Scientist: How does a small binder cover a helical surface where greasy and aromatic side chains sit among charged ones? It has to bury the former without leaving the latter short of partners. The target is an ArsR family DNA-binding transcriptional regulator from Actinomycetospora, possibly just one domain of it.

Target sequence: MDDELSRAFAALADPIRRDIVARLTADDMTVTELAAHHAVSLQAVSKHLRVLEAAGLISRRRDGQQRWAHLEVDVFDLLTGWIDTYRRRAELRHQRLDDVLRRQP

Starting binder, with 65 residues: MKESEKTKRRKRKIKIILEAFAPAAEEAAKYSGGKIDDEEIFEYFYEAYEEALEAMEEKEEKEKQ

Co-folded model of the target and the binder:
Amino acid sequence: MDDELSRAFAALADPIRRDIVARLTADDMTVTELAAHHAVSLQAVSKHLRVLEAAGLISRRRDGQQRWAHLEVDVFDLLTGWIDTYRRRAELRHQRLDDVLRRQP
Amino acid sequence: MKESEKTKRRKRKIKIILEAFAPAAEEAAKYSGGKIDDEEIFEYFYEAYEEALEAMEEKEEKEKQ
Repeated sequence: MDDELSRAFAALADPIRRDIVARLTADDMTVTELAAHHAVSLQAVSKHLRVLEAAGLISRRRDGQQRWAHLEVDVFDLLTGWIDTYRRRAELRHQRLDDVLRRQP
Repeated sequence: MKESEKTKRRKRKIKIILEAFAPAAEEAAKYSGGKIDDEEIFEYFYEAYEEALEAMEEKEEKEKQ
């Protein structure tokens, strides 16, 4: 498995990071706004954002004193593509089993 | 400004991914410092993802009716 995929799954294993991603689907948000929503410190949110950024799932920018997070929607297309690949493999697996069972009376 | 239907669909798929990750993430968290096989993680995730996708498709069919 690719290191990038492993980082994406590890990054999404934490419920706070999943909520951060869900909120970013609606709009870019500042670190301060994210911290307020989760009742956690700015340090904790910054650590979560660093993990998400290292996985390529978000990007960060600084605008004056504000630190913004932006969802990388295109990166998630890679995840959906891999999910579709596993879905097809599971369908072929079930089809092969059905073929074996049909051959036995 | 105006989101395309394509962008809205992509963001919906992200939501499905997030919902499917909860059961897979709980299983992976048991072994987070340990060694869980990538294929095992994908199998847990895939099952949850398929259930979420089917539920969304059923909802869309009811609305079409």

Colleague: All structures here are modelled, and their effects on binding are computed rather than measured. The binder presents two helices joined by a loop. Each variant is compared with the template, meaning the best design so far.

Scientist: What happens with A25->I in the first helix and F45->Y in the second?

Colleague: Predicted binding is greatly improved, and this becomes the template. Binder A25 touched target A13, whereas the larger isoleucine reaches target F9, L12 and W82 in a shifted pose. Binder F45 lay against target F9 and I83, but the tyrosine has no lasting contact. Better filling of a hydrophobic patch is plausible, though neither swap can take the credit alone.

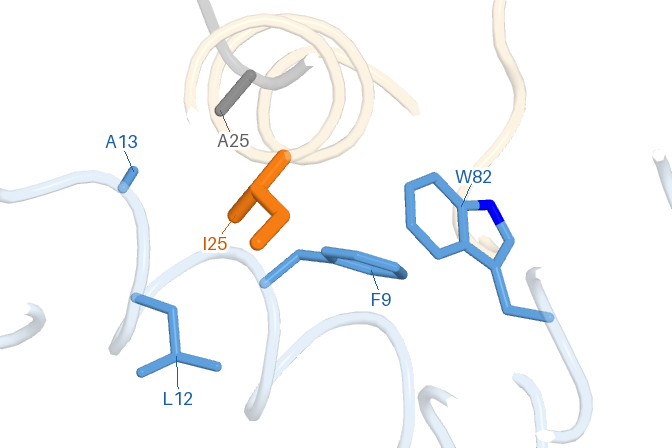
A25->I with target F9, L12, A13 and W82, the old binder overlaid on the new pose; close-ups show old side chains in gray, new ones in orange and target residues in blue. The close-ups each come from a single predicted structure, whose polar contacts are dashed; the text follows the consensus of the predictions, so the two can differ.

Scientist: And L18->N with E26->I, both in the first helix?

Colleague: That variant comes out far behind in the prediction. The pose moves, and the asparagine hydrogen-bonds to the backbone of target R18 but gives up leucine's contact with target L12. The isoleucine touches target F9 and A13 but cannot keep glutamate's salt bridge to target R18. Either loss could matter.

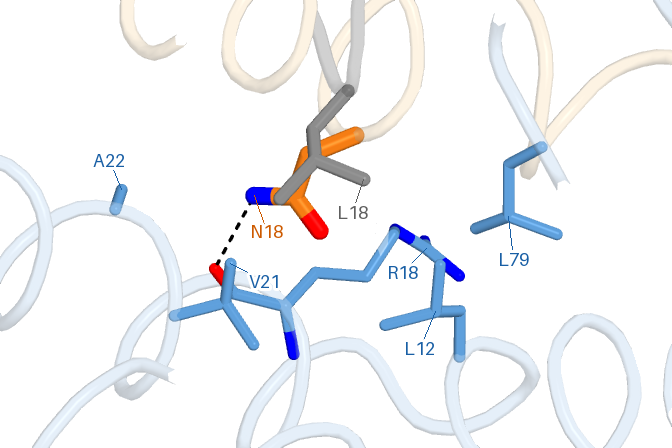
L18->N with target L12, R18, V21, A22 and L79.

Scientist: What about Y46->E and Y49->A in the second helix?

Colleague: By the model, it is much less likely to bind. Both tyrosines rested on target I83, and binder Y46 also on target R87. The variant cannot be placed reliably, so stripping nonpolar cover from that area is only a possible cause.

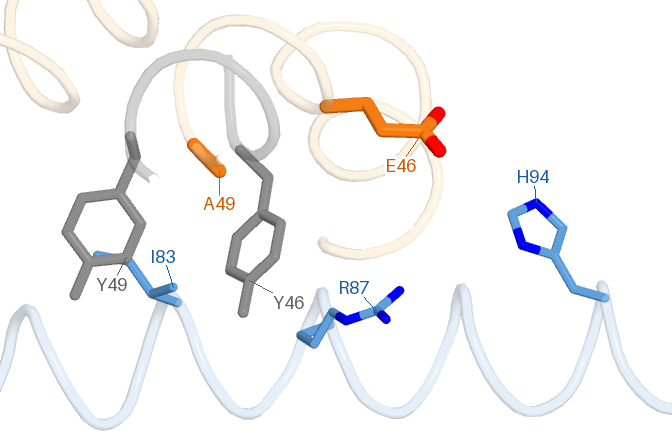
Y46->E and Y49->A, overlaid on the template's pose, with target I83, R87 and H94.

Scientist: Suppose I25->A is combined with Y49->L?

Colleague: Predicted binding is sharply reduced, and no dependable pose emerges. Alanine presumably cannot fill the space among target F9, L12 and W82 as isoleucine did, but the tyrosine against target I83 changes too, so the blame is unresolved.

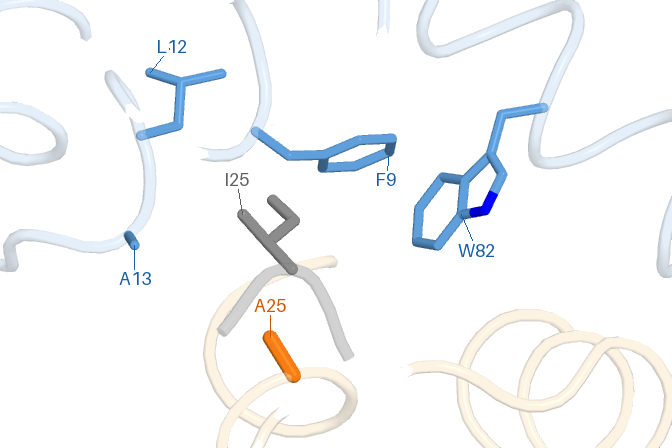
I25->A, overlaid on the template's pose, with target F9, L12, A13 and W82.

Scientist: What does E39->P do, early in the second helix?

Colleague: It is expected to be a weaker binder. The glutamate touched target Y86 and formed salt bridges with target R89 and R93. Proline lies against target W82 and Y86, but that apparently does not make up for the missing charge.

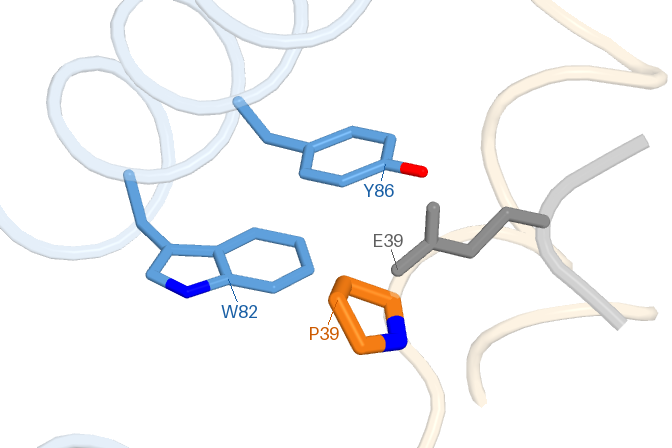
E39->P with target W82 and Y86, the old binder overlaid on the new pose.

Scientist: How about F21->Y in the first helix?

Colleague: Predicted binding is greatly reduced. The phenylalanine nestled against target W82 and I83, and tyrosine keeps only I83. The binder's loop also loses a backbone hydrogen bond to target S6. A hydroxyl may be hard to accommodate in such nonpolar surroundings.

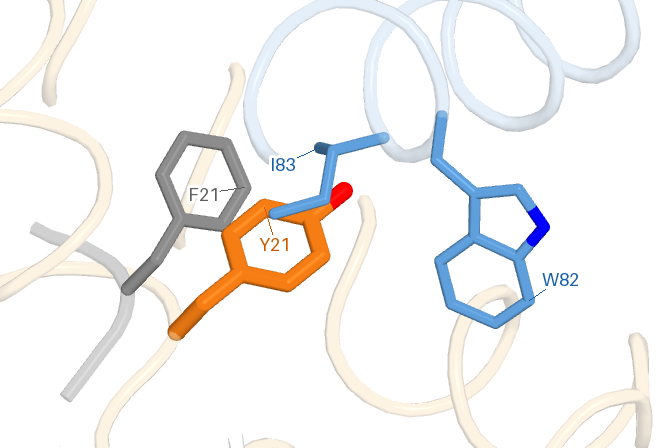
F21->Y with target W82 and I83.

Scientist: And R10->N, nearer that helix's beginning?

Colleague: The model makes it far less likely to bind and settles on no clear pose. The arginine lay along target V73 and formed salt bridges with target D74 and D77. A short, neutral asparagine probably lacks both the reach and the charge.

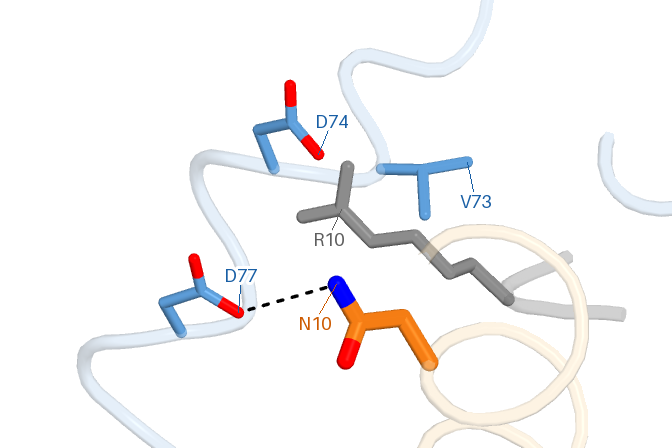
R10->N with target V73, D74 and D77.

Scientist: What comes of K15->E with I17->H in the same helix?

Colleague: A much weaker binder is expected. The lysine only grazed target A22 and T25, and glutamate gains a hydrogen bond to T25. The isoleucine sat against target L79 and I83, while the more polar histidine meets target T80 instead. The shifted pose also brings binder E50 near target E91, a like charge. Lost hydrophobic packing and repulsion may both contribute.

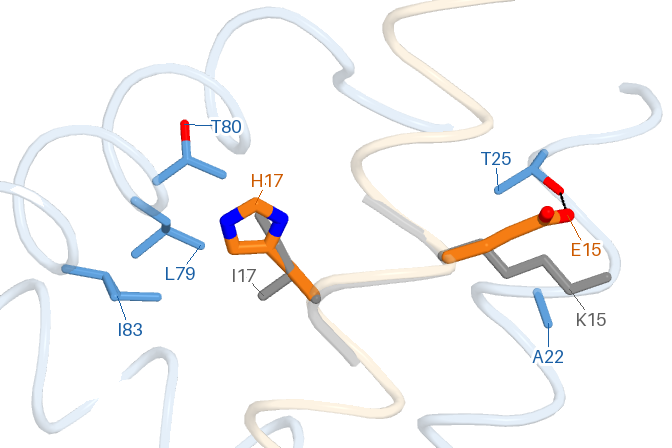
K15->E and I17->H with target A22, T25, L79, T80 and I83.

Scientist: How do E39->Q and F42->I fare in the second helix?

Colleague: They come out far behind in the prediction. Glutamine hydrogen-bonds to target Y86 and R89, but the salt bridges to target R89 and R93 are gone, as with proline. Isoleucine keeps phenylalanine's contacts with target W82 and Y86 but misses target I83, and binder I36 in the loop lets go of target Y86. The swaps' effects cannot be separated.

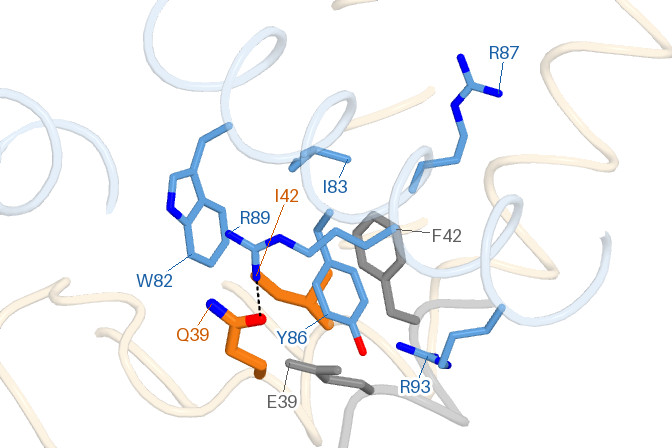
E39->Q and F42->I with target W82, I83, Y86, R87, R89 and R93.

Scientist: What about the neighbours R10->I and K11->Q?

Colleague: Predicted binding is steeply reduced, with the binder's placement uncertain. The lysine lay against target T25 and V73, and the arginine paired with target D74 and D77. Removing positive charge beside those aspartates is a likely cost, consistent with the asparagine variant, though glutamine may add to it.

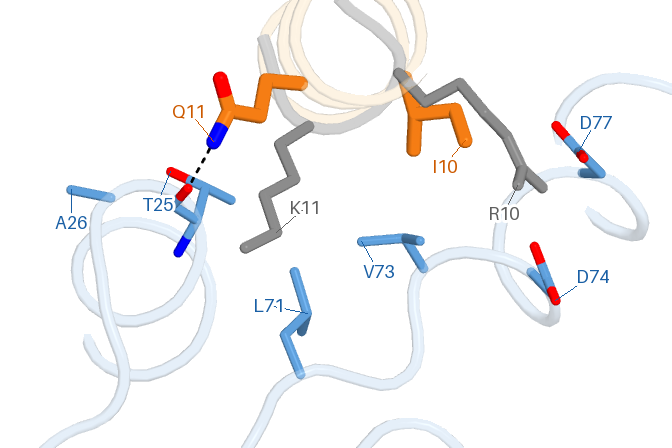
R10->I and K11->Q with target T25, A26, L71, V73, D74 and D77.

Scientist: And F42->Y on its own?

Colleague: This is expected to be a far weaker binder. The phenylalanine contacted target W82, I83 and Y86. Tyrosine leaves W82, touches target R87 and hydrogen-bonds to the backbone of target I83 and R87. Those bonds may not repay the cost of moving the ring and burying a hydroxyl.

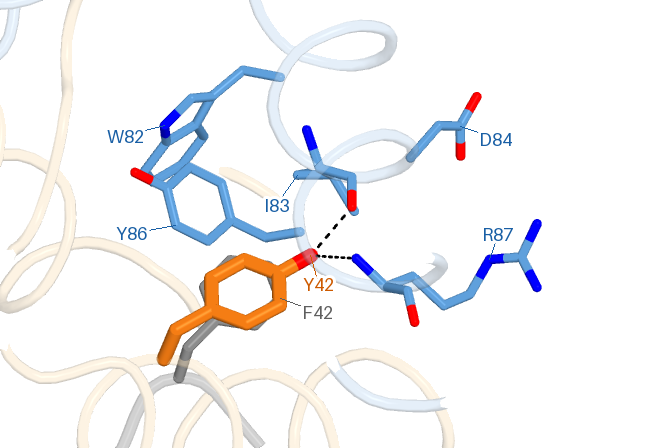
F42->Y with target W82, I83, D84, Y86 and R87.

Scientist: What if A22->Y in the first helix joins I36->F in the loop?

Colleague: The pair is much less likely to bind, by the model, which finds no trustworthy pose. The alanine sat against target R18. The isoleucine touched target W82 and Y86, with a backbone hydrogen bond to Y86. Either new ring might crowd its site.

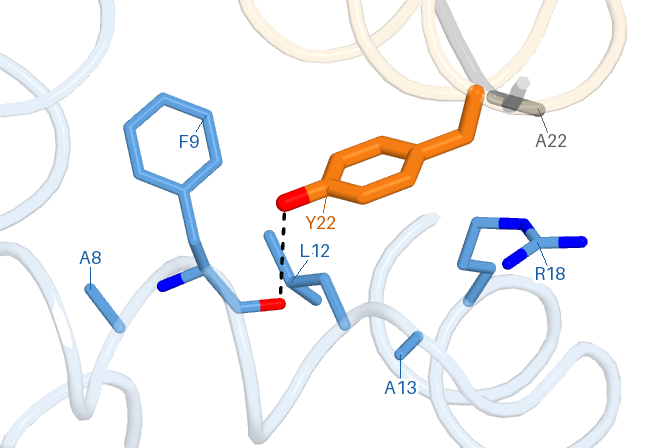
A22->Y with target A8, F9, L12, A13 and R18.

Scientist: What does T7->L do, near the binder's N-terminus?

Colleague: It comes out far behind in the prediction. The threonine had no persistent contact, and leucine reaches target V73. However, the pose shifts, binder L18 and I25 leave target L12, and binder I14 leaves target T25. A gain at the edge seems to disturb the central packing.

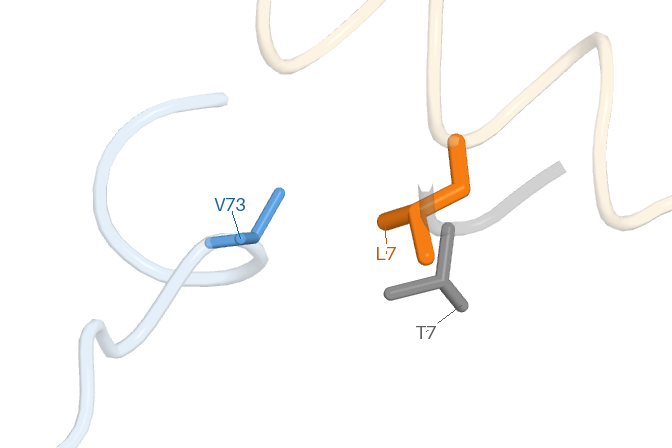
T7->L with target V73.

Scientist: And A29->M, late in the first helix?

Colleague: Predicted binding is greatly reduced. The alanine fitted against target F9, whereas methionine only brushes target A10. The binder moves, and its I25 loses target L12, suggesting too little room for a long side chain.

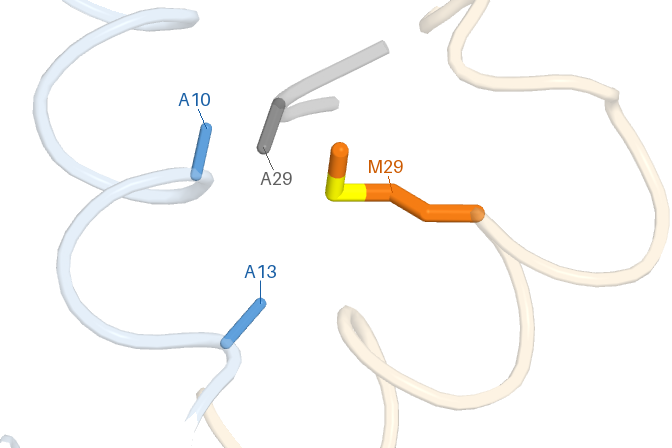
A29->M with target A10 and A13, the old binder overlaid on the new pose.

Scientist: How does Y46->L fare in the second helix?

Colleague: It is expected to be a stronger binder and becomes the template. The tyrosine touched target I83 and R87, and leucine keeps just R87. Binder F42 also loses target I83, but binder E50 gains a salt bridge to target R87. A compact nonpolar side chain may support that arginine while leaving it free to pair.

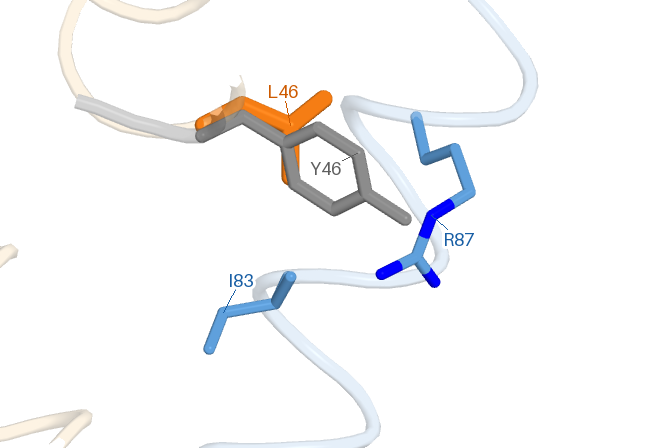
Y46->L with target I83 and R87.

Scientist: What about I14->V in the first helix with Y49->L in the second?

Colleague: Predicted binding is sharply reduced. The shorter valine keeps target T25 and F76 but loses target V73. Leucine touches target I83, as tyrosine did, while binder I25 loses target F9 and W82. Looser packing may be responsible, but neither swap is tested alone.

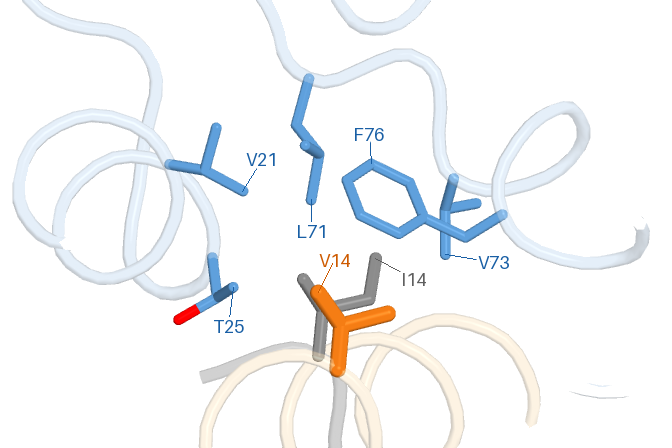
I14->V with target V21, T25, L71, V73 and F76.

Scientist: Which design is best overall?

Colleague: The template carrying A25->I, F45->Y and Y46->L. It comes out far ahead of the start in the prediction, with a confidently modelled interface.

Its sequence: MKESEKTKRRKRKIKIILEAFAPAIEEAAKYSGGKIDDEEIFEYYLEAYEEALEAMEEKEEKEKQ

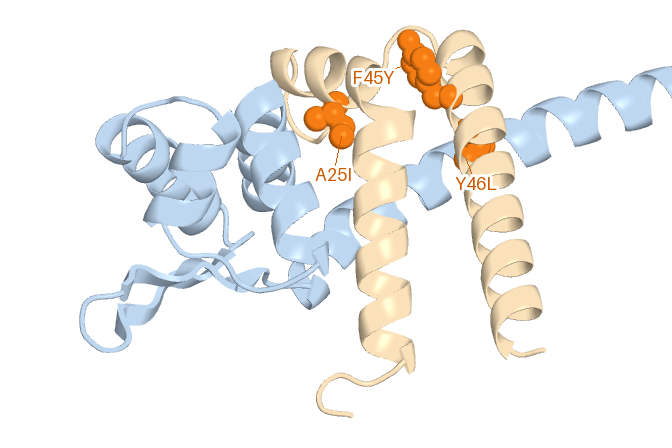
The whole final complex, with the target pale blue, the binder pale orange and side chains that differ from the start as orange spheres.

Scientist: So what does this target want from a binder?

Colleague: The predictions favor a close-fitting nonpolar core with matching charges around it. Binder I14, I17, L18, F21 and I25 cover the target's hydrophobic surface, including F9, L12, F76, L79, W82 and I83. Binder I36 and F42 lie against target W82 and Y86, and binder Y49 against target I83. Leucine suits binder position 46, and a small side chain suits position 29.

For charges, they favor binder R10 facing target D74 and D77, and binder E39 facing target R89 and R93. Binder E26 and E50 also pair with target R18 and R87, respectively. Support is firmest at binder positions 10, 21, 29, 39, 42 and 46, where swaps stand alone. The predictions argue against neutralizing binder R10 or E39, adding hydroxyls to binder F21 or F42, and adding bulk at binder positions 7 or 29, where it displaces the core.